Biochemist: The target is restriction endonuclease subunit S from the Terrabacteria group, possibly just one domain of it: MKPKVWEQRKLIDYLEVSSEKNRDNRFTKDDVLSVSGEYGIVNQIEFQGRSFAGASVSNYGVVENGDVVYTKSPLKSNPYGIIKTNKGIPGIVSTLYAVYKPKEITDSKFVQIYFELDSRMNSYMHPLVNKGAKNDMKVSAENALKGMVSFPKKDEQEMISLYFSNLDHLITLHQRQTDFYKKISFYYISS

The starting design is a 94-residue minibinder: YEGLSPDERAELEFADREAQKIKPENLSPFERRVSKGKDLHMQALEEGIEVASDKTIAYFKKAKAESTEPSEKKVLASLIEGLENVKKLARAQQ

In silico complex, binder last:
Amino acid sequence: MKPKVWEQRKLIDYLEVSSEKNRDNRFTKDDVLSVSGEYGIVNQIEFQGRSFAGASVSNYGVVENGDVVYTKSPLKSNPYGIIKTNKGIPGIVSTLYAVYKPKEITDSKFVQIYFELDSRMNSYMHPLVNKGAKNDMKVSAENALKGMVSFPKKDEQEMISLYFSNLDHLITLHQRQTDFYKKISFYYISS
Amino acid sequence: YEGLSPDERAELEFADREAQKIKPENLSPFERRVSKGKDLHMQALEEGIEVASDKTIAYFKKAKAESTEPSEKKVLASLIEGLENVKKLARAQQ
């Protein structure tokens, strides 16, 4: 009945910085992805109805399915940013974001789950920001991987990821039922 | 967001608004209860998947017993069953 031992290793043992850019322009503004704390990695135009991208997207980072995206910059809601894994089709992200590819020992969906706990994210990133620059709250793409994490072997990572995917699915179904009743109530009141 | 282009600022402001939606103060009571169970599981994972699952099952069973809504009880029952299955699969892989 002993639990499996999780290994403490640097995050760089699990992820690598991607420097792949959209230089051949195989992706367009239609393929730009954005980071939603609620929905993960989403298509920007589909989700927002418009593009935020500038005139050229050739320098945007390429994000394949399973790649990890980090905002690098502080958010009011998340002072060290957020980390999400692309579960959808390939696309591109602003140069503002870091893109990481999972190594062979890594289920990247588990990486997102690991860092969704705000206290864990804050504890992980806090010492890394202080090592980067005193006047800059950002963490570089490379420095973000220098911290210590405690991860199980890949097969357990995958088990956990499957469970949390099912959990999120069940939560979404309940939310849709609630939203449906709110829409019906609003319609009858408004009409 | 000093030094950002308007496009970059829009990206971060979007990310911030979307992150704010899932903060506890913006969740329904049931969503908050389920989210707390999810956090409990994630916090306990280093103790082993079986221990984390048992703690989380106990939490969701209590939430189910306290709920008066059949739809909530159904979701909680499915979550409990899922955790029981995760335990079985983890043992089979050893």

Where does it sit?

Structural biologist: Its first helix lies across target strands and loops, near Ser36, Phe52, Leu75 and Tyr97. Its other helices meet a largely helical surface that includes Ile113, Tyr163, Phe164 and His174. All the structures, and all the verdicts on binding, come from computation rather than measurement.

Biochemist: The first round changes glutamate 11 to tryptophan. That glutamate hydrogen-bonds to the target's Ser34, Gln44 and Tyr97 and rests on Phe52. Is predicted binding tightened or loosened?

Structural biologist: Loosened, by the look of it. The ring lies against target Phe52, Leu96 and Tyr97 and bonds to Ser94, but the original hydrogen bonds vanish and the binder shifts. This polar spot probably accommodates bulk poorly.

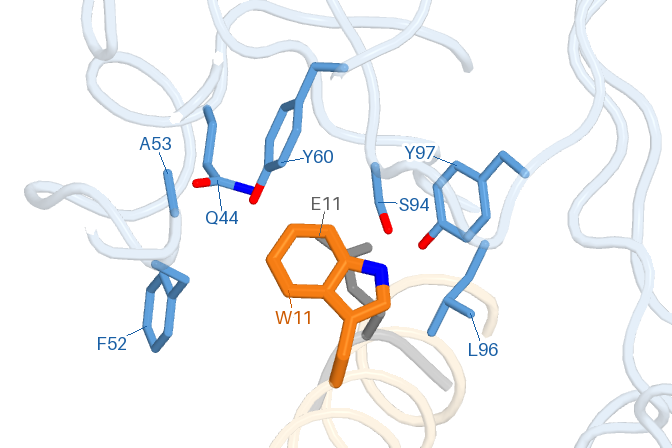
Glutamate 11 to tryptophan near target Gln44, Phe52, Ser94 and Tyr97, with the old binder overlaid on the new pose, the old side chain gray, the new orange and target residues blue. Only one of the repeated predictions is pictured each time, with dashes for its possible hydrogen bonds; the discussion ignores those that don't recur across predictions.

Biochemist: In helix 2, Met42 contacts the target's Ile113, Leu117 and Phe164, and its backbone bonds to Arg120. What does methionine 42 to tryptophan do to the strength of the complex?

Structural biologist: Weakens it, in the model. Tryptophan reaches further, to target Trp6, Phe110, Tyr114 and Ile160, but the Arg120 bond goes and binder Gln43 leaves Leu117. A flexible side chain may fit this hydrophobic patch better than a rigid ring.

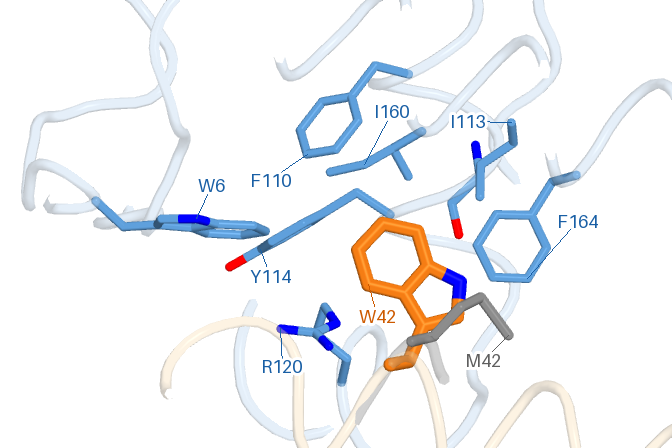
Methionine 42 to tryptophan among target Trp6, Ile113, Tyr114, Arg120 and Phe164.

Biochemist: Arg17 only grazes the target's Gln48, while Val86, in helix 4, sits on its Met159 and Tyr163. Would arginine 17 to lysine with valine 86 to alanine tighten or loosen the grip?

Structural biologist: Neither, the prediction suggests. Lysine finds no lasting partner, and alanine keeps Tyr163 while losing Met159. Apparently neither original side chain is essential.

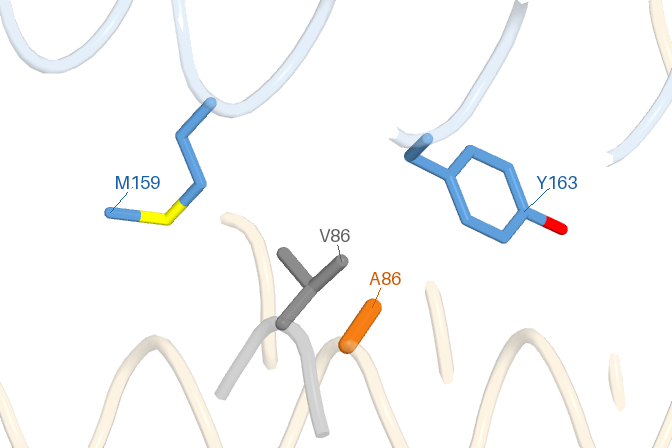
Valine 86 to alanine beside target Met159 and Tyr163.

Biochemist: Tell me whether valine 86 to isoleucine, against that same pair, leaves binding better or worse than in the best design so far.

Structural biologist: Neither; computed binding looks about equal. Isoleucine also touches only Tyr163, so the position seems to tolerate nonpolar side chains of different sizes.

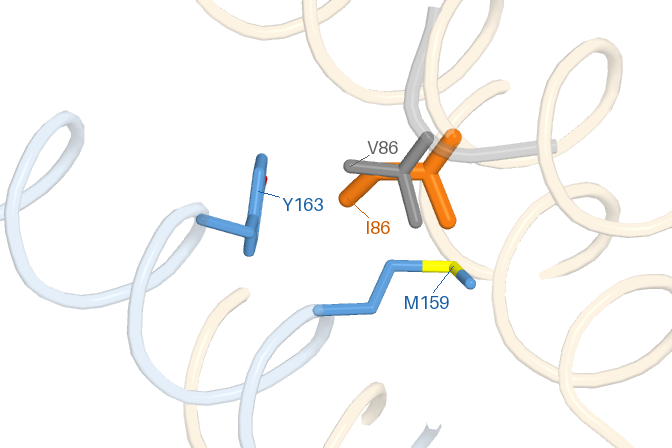
Valine 86 to isoleucine beside target Met159 and Tyr163.

Biochemist: Asp16 lies against the target's Leu75 and Lys76, and hydrogen-bonds to Ser77 and the loop's backbone. Is aspartate 16 to alanine an upgrade?

Structural biologist: No, more of a predicted sidegrade. Only a bond from the binder's backbone to Ser77 is left. The contacts don't explain why losing so much costs so little.

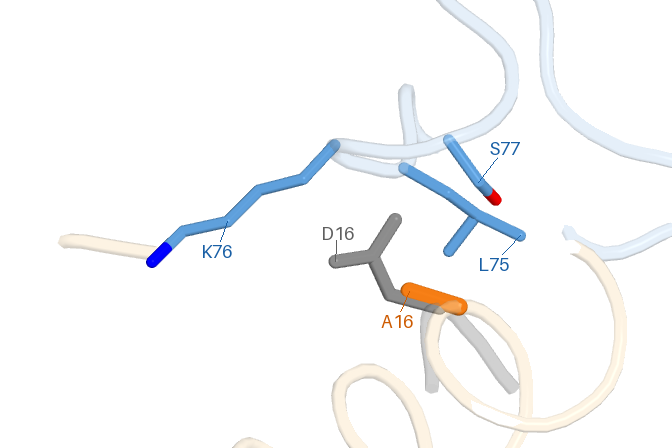
Aspartate 16 to alanine beside target Leu75, Lys76 and Ser77.

Biochemist: Its neighbor Ala15 touches the target's Leu75. With alanine 15 to tyrosine, is binding tightened or loosened?

Structural biologist: Loosened, going by the model. Tyrosine meets target Val35 and Tyr97 instead, and binder Glu11 loses its bonds to Ser34 and Gln44. The ring probably crowds that polar network.

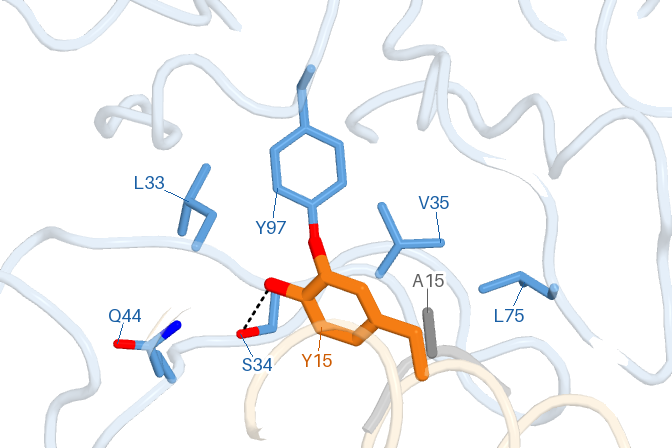
Alanine 15 to tyrosine near target Ser34, Val35, Gln44, Leu75 and Tyr97.

Biochemist: Leu12 nestles against the target's Ser73, Leu75 and Leu96. Glu18 bonds to its Ser36 and touches Phe47, close to the like-charged Glu38. What do leucine 12 to phenylalanine and glutamate 18 to tyrosine together do to the complex?

Structural biologist: They are predicted to weaken it greatly. Phenylalanine keeps leucine's partners. Tyrosine contacts target Ser36, Glu38 and Tyr39, giving up the hydrogen bond and Phe47, while binder Phe14 loses Val35 and Phe52. The rings may disturb the helix's seating, but I can't divide the blame.

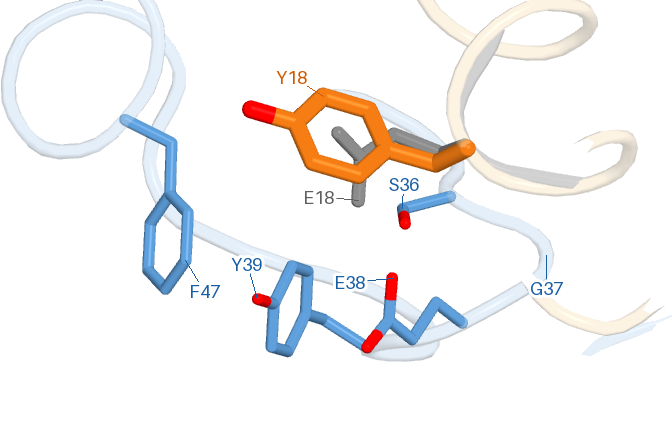
Glutamate 18 to tyrosine near target Ser36, Glu38, Tyr39 and Phe47.

Biochemist: Asp39, in helix 2, leans on the target's Leu117. Would aspartate 39 to glutamate tighten or loosen the grip?

Structural biologist: Likely neither, as modelled. Glutamate leans on the same leucine, and a longer acid presumably offers a hydrocarbon neighbor little that is new.

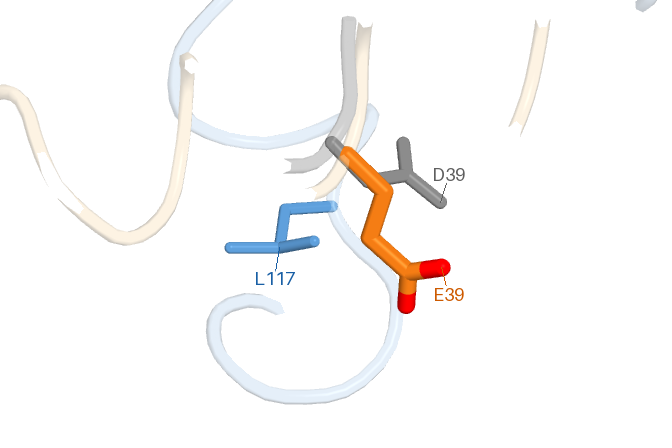
Aspartate 39 to glutamate beside target Leu117.

Biochemist: Lys38 runs along the target's Phe164 and Leu167 and forms a salt bridge with Asp168. Tell me whether lysine 38 to tyrosine binds better or worse than the best design so far.

Structural biologist: Worse, by prediction. Tyrosine touches target Leu167 and Ile171 and bonds to Leu167's backbone, but forfeits Phe164 and the salt bridge. Lysine seems to suit this spot by offering both a hydrocarbon stem and a positive tip.

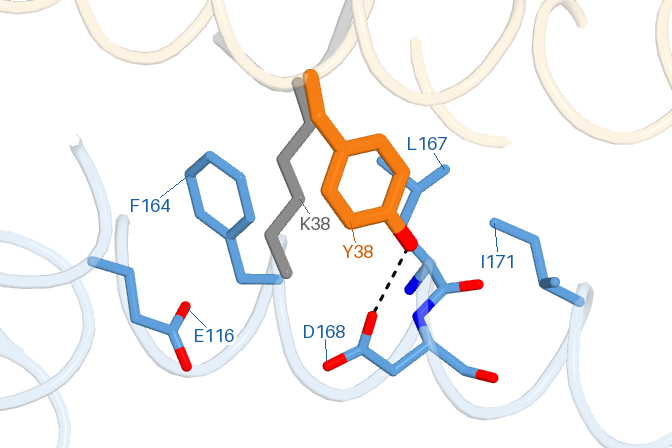
Lysine 38 to tyrosine near target Phe164, Leu167, Asp168 and Ile171.

Biochemist: Next comes aspartate 39 to methionine, again by target Leu117, with glutamine 93 to arginine. Gln93, at the end of helix 4, just brushes the target's Asp155 and Met159. Is the pair an upgrade?

Structural biologist: Yes, a predicted upgrade, and after the unchanged starting sequence it becomes the best design so far. Methionine stays on Leu117. Arginine settles against Asp155 and Met159 and forms salt bridges with Asp155 and Glu156. Charge pairing and a better hydrophobic match are both plausible, but neither mutation is tested alone.

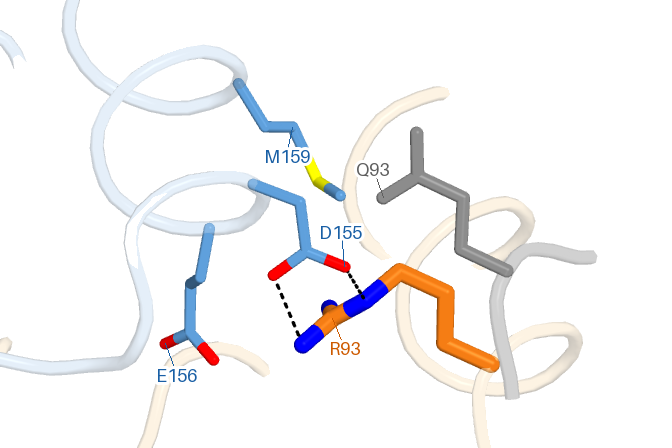
Glutamine 93 to arginine near target Asp155, Glu156 and Met159.

Biochemist: We carry both forward. Leu12 still contacts target Ser73, Leu75 and Leu96, and Phe30, in helix 2, rests on His174. With leucine 12 to methionine and phenylalanine 30 to leucine, is binding tightened or loosened?

Structural biologist: Loosened, the model suggests. Methionine loses Leu75, and the new leucine hardly reaches His174. Thinner packing at either place could be responsible.

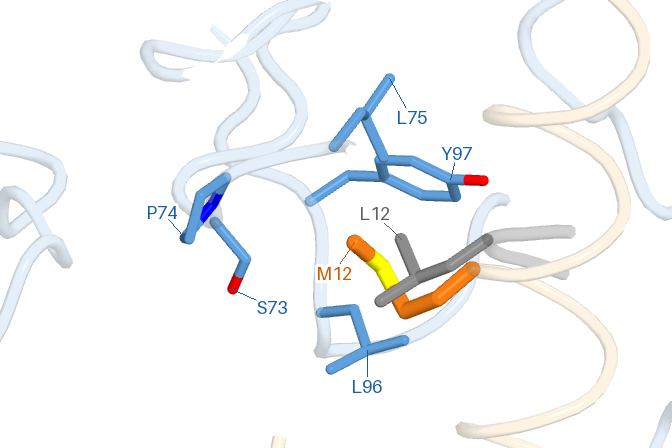
Leucine 12 to methionine near target Ser73, Leu75 and Leu96.

Biochemist: In this design, Glu11 bonds to the target's Gln44 and Tyr97 and touches Phe52. What does glutamate 11 to aspartate do to the strength of the complex?

Structural biologist: Weakens it, by computation. Aspartate keeps Tyr97 and Phe52 but bonds to Ser34 instead of Gln44. Far away, binder Ser71 and Leu79 lose hydrogen bonds to target His174 and Tyr163. With tryptophan also faring worse, glutamate's reach may matter as well as its charge.

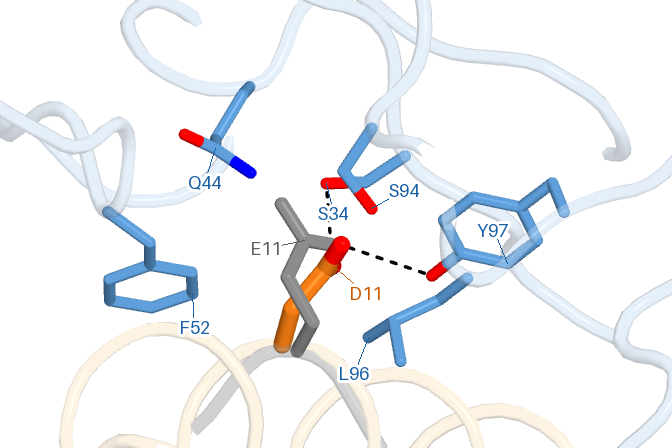
Glutamate 11 to aspartate near target Ser34, Gln44, Phe52 and Tyr97.

Biochemist: Ala10 touches the target's Phe52. Lys23, in a binder loop, bonds to target Ser77 and Asn78 and pairs with Asp118. Would alanine 10 to glutamate with lysine 23 to serine tighten or loosen the grip?

Structural biologist: Loosen it sharply, in the prediction. Glutamate keeps Phe52 and gains a salt bridge with target Arg50, but serine holds on to nothing. I suspect the loss of lysine's contacts, though the mutations come together.

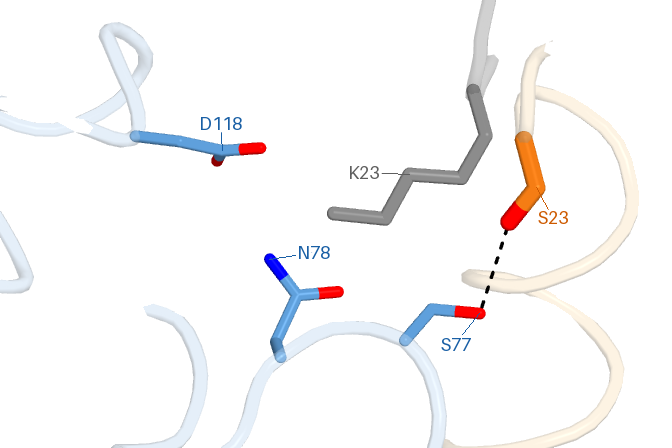
Lysine 23 to serine near target Ser77, Asn78 and Asp118.

Biochemist: Glu18 still bonds to the target's Ser36, with Glu38 close by. Tell me whether glutamate 18 to methionine leaves binding better or worse.

Structural biologist: Better, as computed, so this is now the best design so far. Methionine lies against target Ser36, Phe47 and Gln48, and its backbone bonds to Gly37's. Binder Glu11 also trades Gln44 for Ser94. Relieving charge repulsion while adding nonpolar packing probably helps. Tyrosine removed the charge too, but it missed Phe47 and came with another mutation.

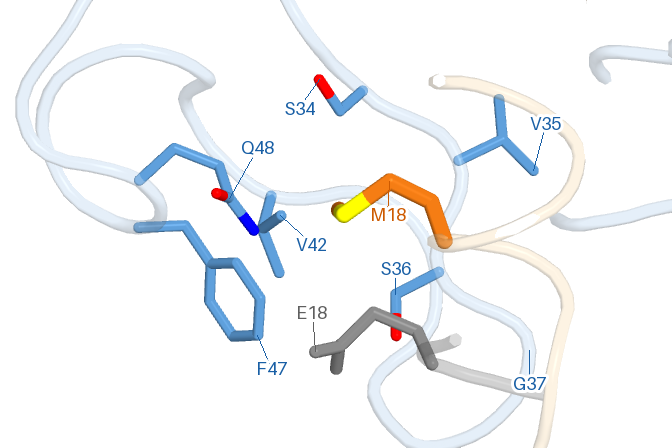
Glutamate 18 to methionine near target Ser36, Gly37, Phe47 and Gln48.

Biochemist: With Met18 kept, Phe14 sits against the target's Gln44, Gln48 and Phe52. Is phenylalanine 14 to methionine an upgrade?

Structural biologist: No, the model calls it a sidegrade. Methionine loses Gln44 but keeps Gln48 and Phe52, so nonpolar bulk seems enough here without an aromatic ring.

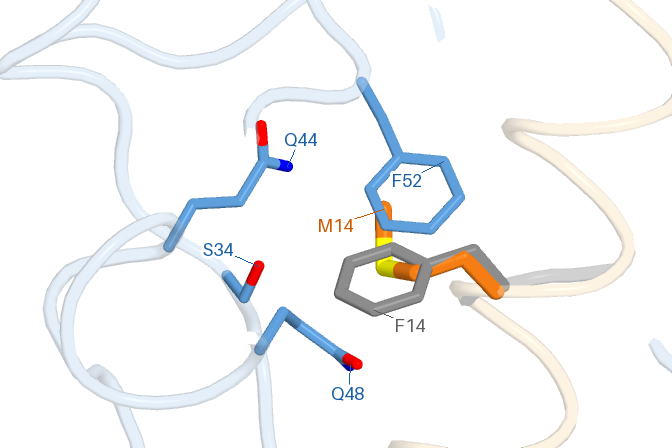
Phenylalanine 14 to methionine near target Gln44, Gln48 and Phe52.

Biochemist: Ser71, in helix 4, hydrogen-bonds to the target's His174. With serine 71 to lysine, is binding tightened or loosened?

Structural biologist: Greatly loosened, by the look of the prediction. Lysine loses that bond and only skims target Gln177, while binder Leu79 loses its backbone bond to Tyr163. A short hydroxyl side chain probably fits where a long, charged one cannot.

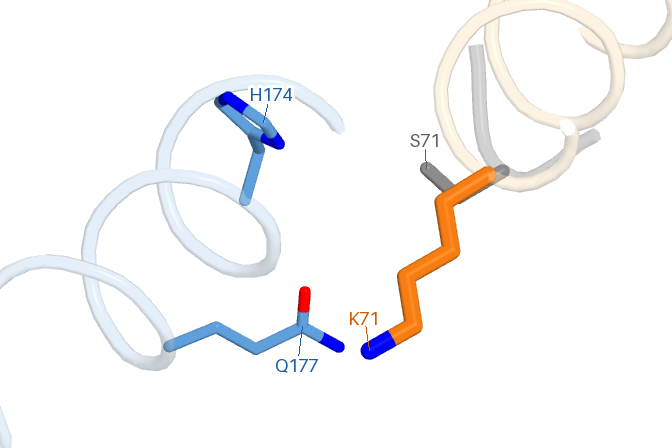
Serine 71 to lysine near target His174 and Gln177.

Biochemist: Which design is best overall?

Structural biologist: The one with glutamate 18 to methionine, aspartate 39 to methionine and glutamine 93 to arginine. It is predicted to bind far better than the start, with a confidently modelled interface: YEGLSPDERAELEFADRMAQKIKPENLSPFERRVSKGKMLHMQALEEGIEVASDKTIAYFKKAKAESTEPSEKKVLASLIEGLENVKKLARARQ

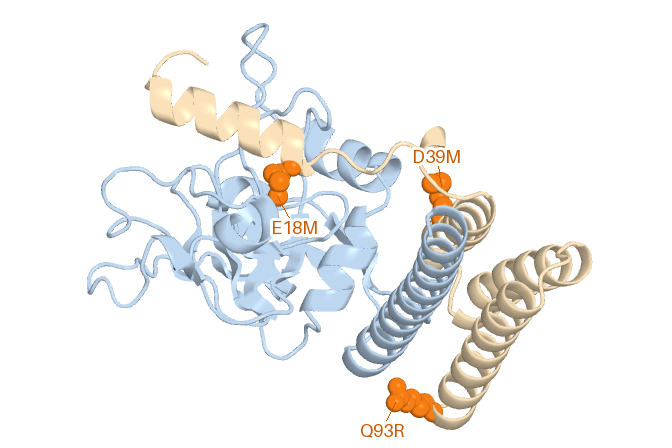
The whole final complex, target pale blue and binder pale orange, with side chains that differ from the start as orange spheres.

Biochemist: So what does this target want from a binder?

Structural biologist: Along the binder's first helix, the predictions favor glutamate at 11, a small residue at 15, and methionine at 18, against target Phe47 and free of like charge beside Glu38. On the other face they favor lysine at 38 for target Asp168, methionine at 42 for Ile113 and Phe164, and serine at 71 for His174.

Methionine at 39 and arginine at 93, which faces the target's acidic Asp155, are favored as a pair. Keeping the binder's Ala10, Leu12, Lys23 and Phe30 looks prudent, though that evidence also comes from paired mutations. Its positions 14, 16, 17 and 86 tolerate the changes tried.

The predictions argue against large aromatic rings at binder positions 11, 15, 38 and 42, a shorter acid at 11, and lysine at 71. Here they favor side chains that fit and preserve the surrounding polar contacts over ones that simply touch more of the target.